# A nanobody against a tetratricopeptide repeat protein

The starting design is a nanobody that lays its three CDR loops across the helices of a tetratricopeptide repeat protein from Gammaproteobacteria.

Target: MALIENLEAMLAQGKDSAMLRFGLGSAYFNERRYDEAIPHLRHCLTLDSGYTAAYKLLGRSLQKQGQPEEAYDVLQIGLEKALASGDKQIEREIRTFLKKNEA

Starting design: QVQLVESGGGLVQAGGSLRLSCAASGFTFIVWRMEWYRQAPGKEREGPLASITSGHGTRYADSVKGRFTISRDNAKNTVYLQMNSLKPEDTAVYYCNVRDLLKPRPDGDYWGQGTQVTVSA

A model of the two together, with the target as the first chain:
């Protein structure tokens, strides 16, 4: 049974949370379905603006969709949050994505 | 409803300075970008001249880099544009724009009414 199908079923049942939205966003991202990942990652951040990993994936998804200026903005915000929380792994990953940005 | 009100414009001699303000109200965004644009008489709107995000990131157009500085005061929901070394070519109506980064376009884009800056030779 596919992970995306299970998470979508939970959403259809009204179990809308930041964690569920991130799970959907991450699952779509891992399948390179960036246009489908973006709305879930935005919704994740609407529910929890401190969800640092969502900034990372949202920014990368925006890069892949040809929106490097908005990607830069969300990645810089995510970087600030990763620095504040001491999350060295997410910090490193966001810095890598920022280097790939073409504005 | 979201409102953006620019202020601080006026008449200044070349070489002078002005500080513009953009005060936001009705604004509940947590993840956002604010930018300054300008439009001279008879020309298309130019910009973004300067951008700042809720995460302190800033960017500048080459035409203003080194002369203009964007900053913010979160307690007042206000963004500033410090404009130094003004030239007659900077004469324009200056507009602020805010973008809610958590909404798909065209939603989440708001504009102020503008403030006039006039730089005399």
């Amino acid at each position: 049974m596919a992970l995306i199908e299970n998470l979508e079923a939970m959403l259809a049942q009204g179990k809308d949370s930041a964690m569920l939205r991130f799970g959907l966003g991450s699952a779509y991202f891992n399948e390179r379905r960036y246009d489908e990942a973006i709305p879930h990652l935005r919704h994740c951040l609407t529910l929890d603006s401190g969800y640092t990993a969502a900034y990372k994936l949202l920014g990368r998804s925006l890069q892949k969709q040809g929106q490097p200026e908005e990607a830069y903005d969300v990645l810089q915000i995510g970087l600030e949050k990763a620095l504040a929380s001491g999350d060295k792994q997410i910090e490193r990953e966001i810095r890598t994505f920022l280097k790939k940005n073409e504005a | 409803q979201v409102q953006l009100v620019e202020s601080g414009g006026g008449l200044v001699q070349a070489g002078g300075s002005l500080r513009l303000s953009c005060a936001a109200s009705g604004f509940t965004f947590i993840v956002w970008r604010m930018e300054w644009y300008r439009q001279a008489p008879g020309k298309e709107r130019e910009g973004p001249l300067a951008s700042i995000t809720s995460g302190h990131g800033t960017r500048y157009a080459d035409s203003v880099k080194g002369r203009f500085t964007i900053s913010r005061d979160n307690a007042k929901n206000t963004v500033y544009l410090q404009m130094n070394s003004l030239k007659p070519e900077d004469t324009a109506v200056y507009y602020c724009n805010v973008r809610d980064l958590l909404k798909p376009r065209p939603d989440g884009d708001y504009w102020g009414q503008g403030t006039q800056v006039t730089v005399s030779a």

Numbering is sequential along each chain, with no antibody scheme. In CDR1, Val31 rests on target Tyr55 and Arg33 forms a salt bridge with target Asp73. In CDR2, Thr53, His56 and Arg59 cover the target helix from Tyr72 to Glu80. In CDR3, Arg99 pairs with target Glu70, Leu101 lies on target Glu70 and Asp73, and Leu102 meets target Leu45 and Thr46.

All structures and effects here are computed predictions, with nothing measured in a lab.

## G55R

Q: CDR2's Gly55 grazes target Ile77 and Glu80. What does arginine do there?

A: It is predicted to weaken binding sharply. No reliable pose emerges, so the site may lack room for a long side chain, despite the nearby negative charge.

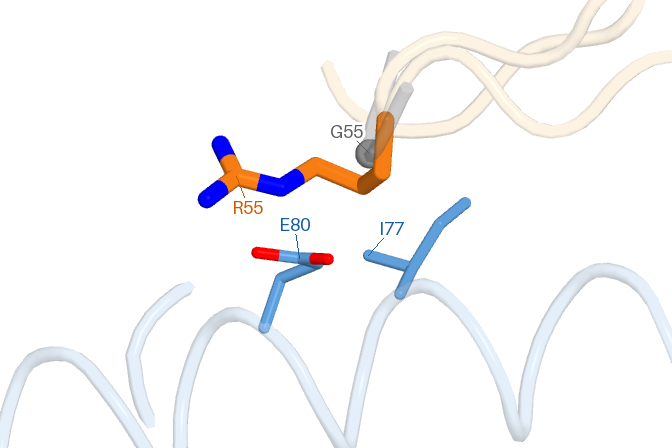
G55R near target Ile77 and Glu80, with the old residue gray, the new one orange and target residues blue. These views use one predicted model apiece and draw its polar contacts as dashes; a bond that most other predictions lack is treated as absent in the text.

## T53H/G55Y

Q: Thr53 rests on target Asp73 and Ile77, while Gly55 skims Ile77 and Glu80. What if both CDR2 positions take rings?

A: Predicted binding weakens greatly, and the pose becomes uncertain. Crowding is plausible, but either substitution could be responsible.

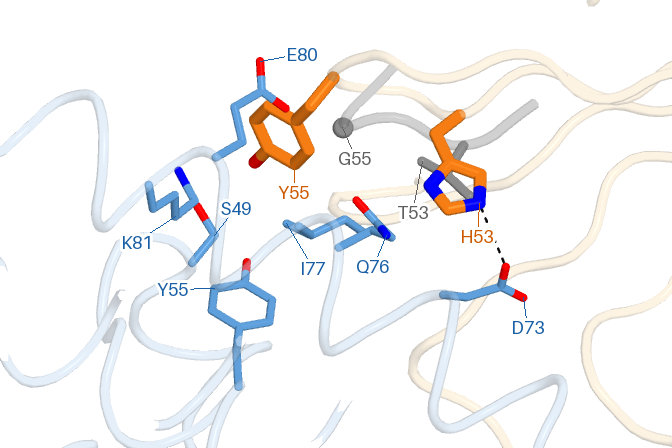
T53H/G55Y with target Asp73, Gln76, Ile77 and Glu80.

## L101I/P104I

Q: In CDR3, Leu101 covers target Glu70 and Asp73, and its backbone hydrogen-bonds to target Arg42, which Pro104 brushes. How do two isoleucines fare?

A: They are predicted to weaken binding severely. Ile101 retains only Asp73, Ile104 grazes target Thr46, and binder Arg99 loses its salt bridge. Branching near the backbone, or losing proline's stiffness, may reshape the loop.

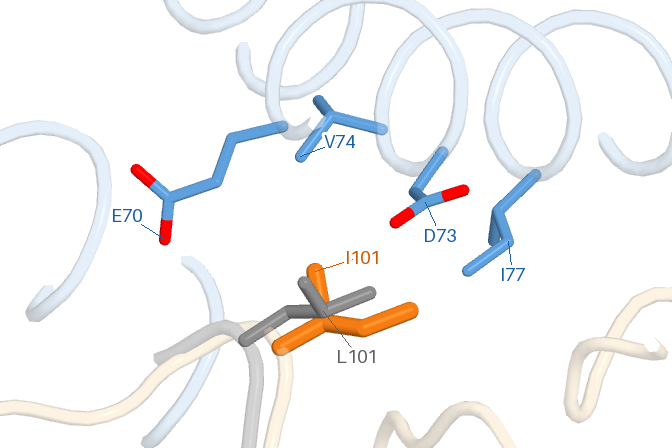
L101I with target Glu70, Asp73, Val74 and Ile77.

## I30E/P48G

Q: CDR1's Ile30 just reaches target Ser49, while framework Pro48 makes no lasting contact. What follows from glutamate and glycine?

A: The pair is predicted to strengthen binding and becomes the running best. Glu30 lies against Ser49 and hydrogen-bonds to it, and binder Leu102 gains target Arg42. The new contacts may help, though Gly48, still off the interface, could act indirectly.

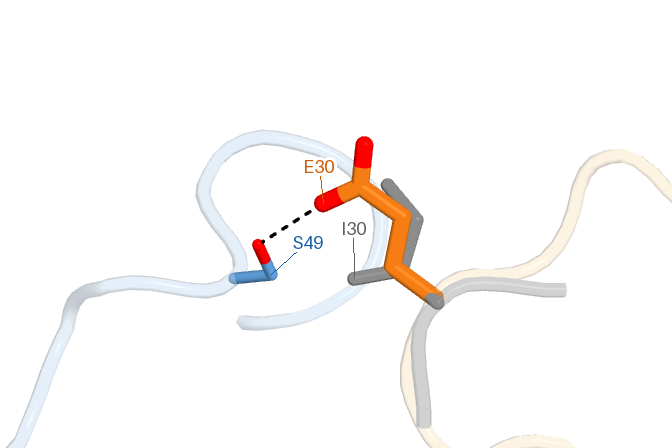
I30E beside target Ser49.

## L102A

Q: CDR3's Leu102 nestles against target Arg42, Leu45 and Thr46. What happens when it shrinks to alanine?

A: Modelled binding becomes much weaker. Ala102 only skims Arg42 and Thr46, suggesting that leucine's nonpolar bulk is needed to cover this patch.

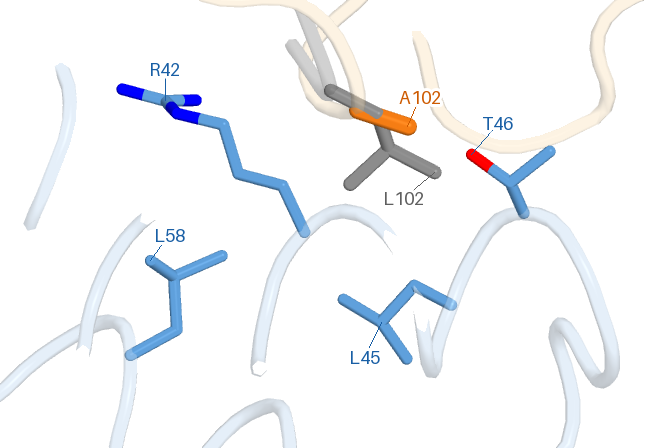
L102A with target Arg42, Leu45, Thr46 and Leu58.

## G55S/K103H

Q: Gly55 lightly meets target Ile77 and Glu80, and CDR3's Lys103 brushes target Arg42. What do serine and histidine do?

A: Together they are predicted to weaken binding greatly. The nanobody docks differently, with Ser55 on target Lys99 and His103 out of steady contact. Either change could have unsettled the original fit.

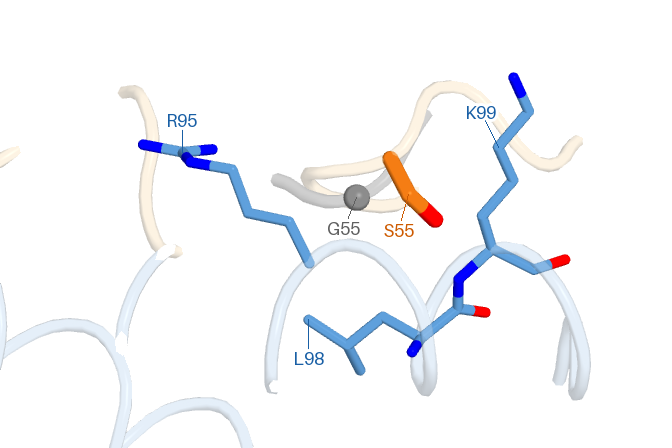
G55S near target Arg95, Leu98 and Lys99, with the old binder laid onto the new pose.

## P104Q

Q: Pro104 makes only glancing contact with target Arg42. How does glutamine compare?

A: A steep weakening of binding is predicted, with no dependable pose. So faint a contact hardly explains this, but proline's ring may hold CDR3 in shape.

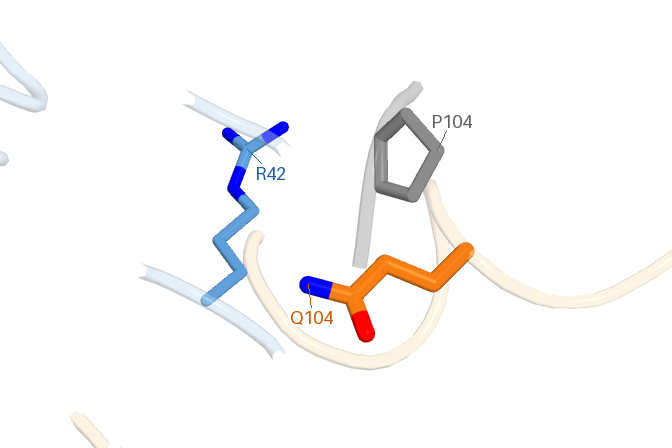
P104Q near target Arg42, with the variant laid onto the earlier design's pose.

## K103E

Q: Lys103 grazes target Arg42, and both are positive. What does reversing the binder's charge do?

A: It is predicted to weaken binding. Glu103 finds no steady partner, and although binder Pro104 settles on Arg42, Leu101 leaves target Glu70. The loop appears to shift without forming a new salt bridge.

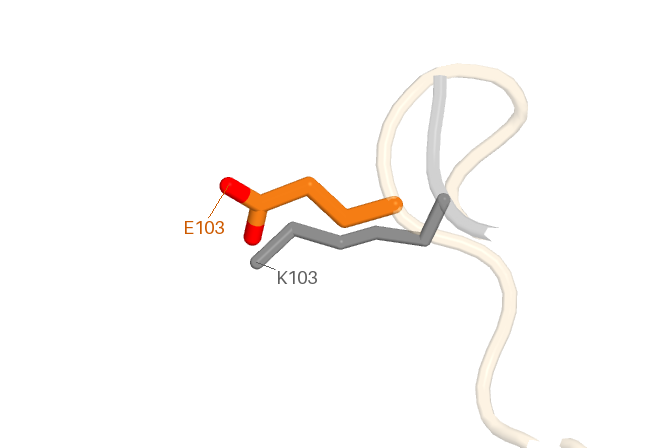
K103E, with no target residue close enough to draw.

## S54Y/L102I

Q: CDR2's Ser54 skims target Ile77 and Glu80, while Leu102 covers target Arg42, Leu45 and Thr46. What comes of tyrosine and isoleucine?

A: Predicted binding is far weaker, and no trustworthy pose results. Tyrosine's bulk or isoleucine's different branching could be the cause.

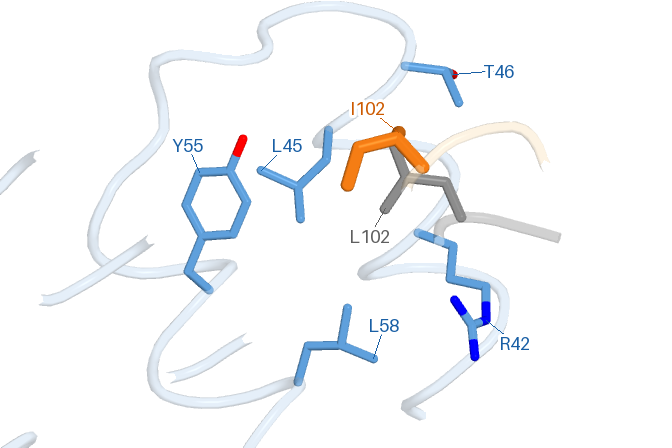
L102I with target Arg42, Leu45 and Thr46.

## G55Y

Q: Gly55 sits at the edge of target Ile77 and Glu80. What does tyrosine do alone?

A: It is predicted to weaken binding markedly. The ring lies on Ile77, Glu80 and target Lys81, hydrogen-bonding to the last, yet binder Glu30 and Leu101 lose some packing. Accommodating it may pull the other loops out of place.

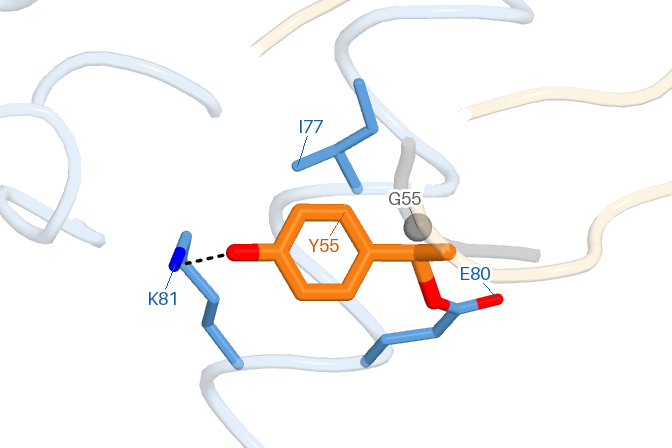
G55Y with target Ile77, Glu80 and Lys81.

## S54F/L101M

Q: Ser54 brushes target Ile77 and Glu80, while Leu101 touches target Glu70, Asp73, Val74 and, through its backbone, Arg42. How do phenylalanine and methionine fare?

A: Computed binding weakens drastically, leaving the pose unresolved. A ring at 54 may crowd the helix, or flexible methionine may fit less snugly than leucine.

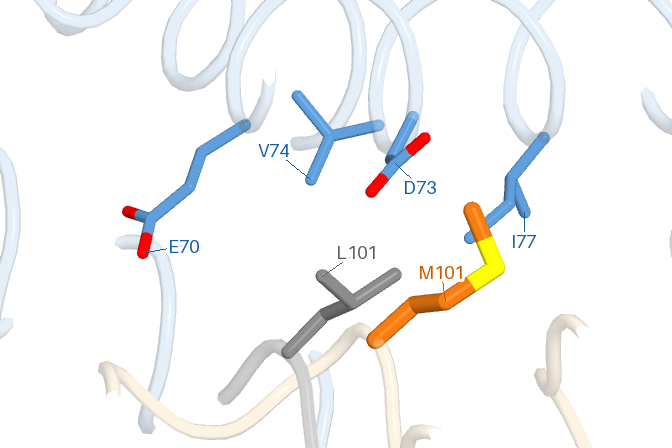
L101M with target Glu70, Asp73, Val74 and Ile77.

## V31T/G55S

Q: Val31 leans on target Tyr55, and binder Gly55 grazes target Ile77 and Glu80. What if both gain hydroxyl groups?

A: The pair is predicted to weaken binding substantially. Thr31 hydrogen-bonds to the tyrosine and Ser55 settles on Ile77 and Glu80, but binder Leu102 loses target Arg42 and Thr46. The new contacts probably cannot repay that loss.

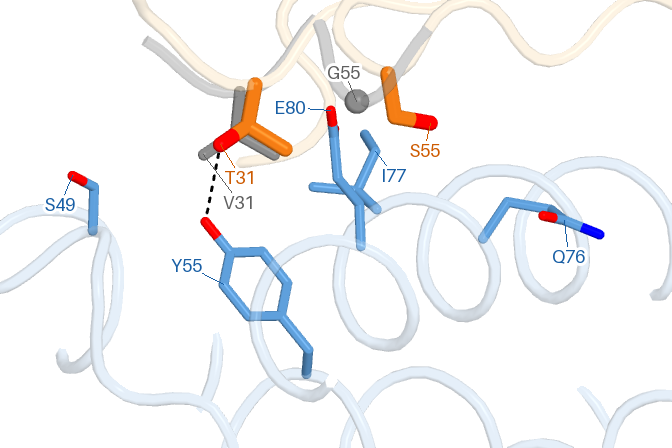
V31T/G55S with target Tyr55, Ile77 and Glu80.

## T53R/G55L

Q: Thr53 lies on target Asp73 and Ile77, with Gly55 just reaching Ile77 and Glu80. What do arginine and leucine bring?

A: Binding is predicted to weaken. Arg53 adds target Tyr72 and a salt bridge to Asp73, while Leu55 meets target Glu80 and Lys81. These gains do not explain the result, though losing glycine might.

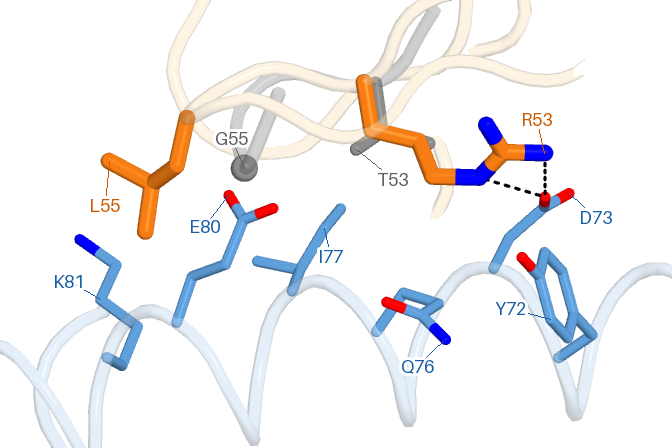
T53R/G55L with target Tyr72, Asp73, Ile77, Glu80 and Lys81.

## T53L

Q: Thr53 contacts target Asp73 and Ile77. What does leucine do in its place?

A: It is predicted to strengthen binding and joins the running best. Leu53 keeps both contacts and adds target Gln76, while binder Gly57 gains a backbone hydrogen bond to target Glu80. Better nonpolar coverage of the helix likely outweighs some lost packing at binder Glu30.

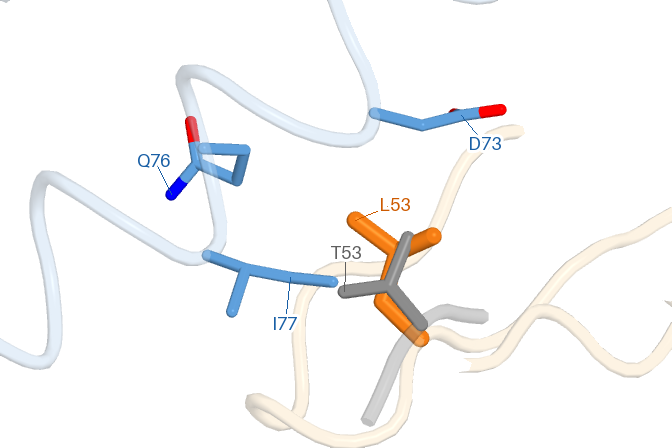
T53L with target Asp73, Gln76 and Ile77.

## K103R/P104R

Q: Lys103 and Pro104 both skim target Arg42. What if both become arginine?

A: Predicted binding weakens. Both arginines still only brush Arg42, binder Leu102 loses its hold on it, and binder Arg105 loses a salt bridge to target Glu70. Extra positive charge or the missing proline may disturb CDR3.

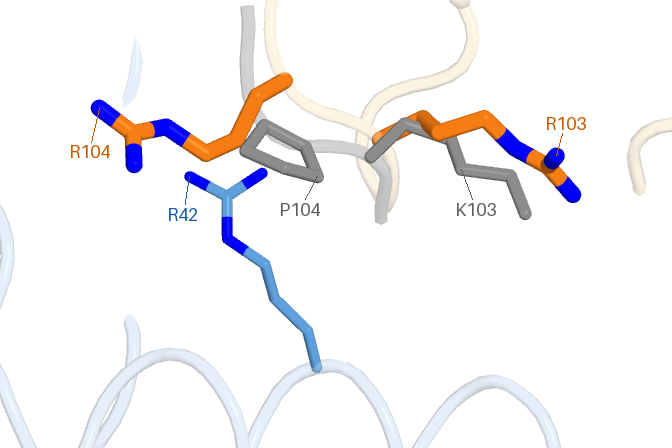
K103R/P104R near target Arg42.

## K103Q

Q: Lys103 lies just within reach of target Arg42. How does neutral glutamine compare?

A: This substitution is predicted to weaken binding. Gln103 grazes target Thr46 and binder Pro104 moves onto Arg42, while Leu102 loses its packing against both. Lysine may help indirectly by positioning its neighbours.

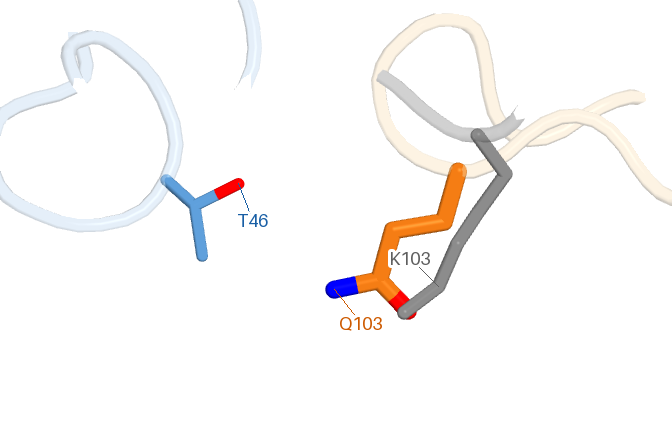
K103Q near target Thr46.

## F29S/E30P

Q: In CDR1, Phe29 has no persistent target contact and Glu30 hydrogen-bonds to target Ser49. What do serine and proline do?

A: They are predicted to strengthen binding, and both are kept. Pro30 rests against Ser49 without the hydrogen bond, and Ser29 stays off the interface. Proline may steady the loop, but neither substitution is tested alone.

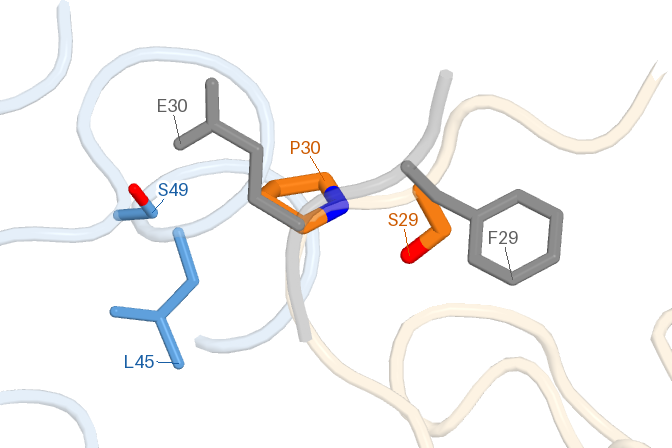
F29S/E30P with target Leu45 and Ser49.

## The design with F29S/I30P/P48G/T53L

The overall best carries these four substitutions. It is predicted to bind far more strongly than the start, with a confidently modelled interface.

Final design: QVQLVESGGGLVQAGGSLRLSCAASGFTSPVWRMEWYRQAPGKEREGGLASILSGHGTRYADSVKGRFTISRDNAKNTVYLQMNSLKPEDTAVYYCNVRDLLKPRPDGDYWGQGTQVTVSA

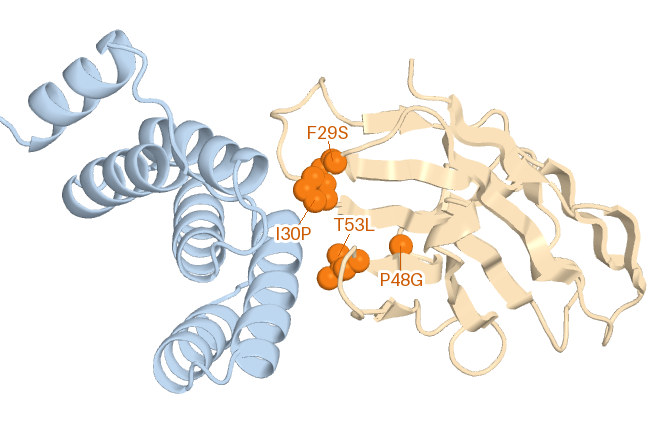
The final complex, with the target pale blue, the binder pale orange and side chains that differ from the start as orange spheres.

## What this target wants

The predictions favor leucines at three binder positions: 53 against target Asp73, Gln76 and Ile77; 101 against Glu70 and Asp73; and 102 against Arg42, Leu45 and Thr46. Around them, binder Arg33 pairs with target Asp73, binder Arg99 and Arg105 pair with target Glu70, and the CDR2 backbone hydrogen-bonds to target Glu80. The favored CDR1 sets compact Pro30 on target Ser49 and Val31 on target Tyr55.

The predictions also favor keeping binder Gly55, Lys103 and Pro104, however faint their contacts. They argue against shrinking Leu102 and, less certainly, against aromatic rings at 54, which appear only in paired substitutions. New local contacts tend not to pay when they cost the CDR3 leucines their packing.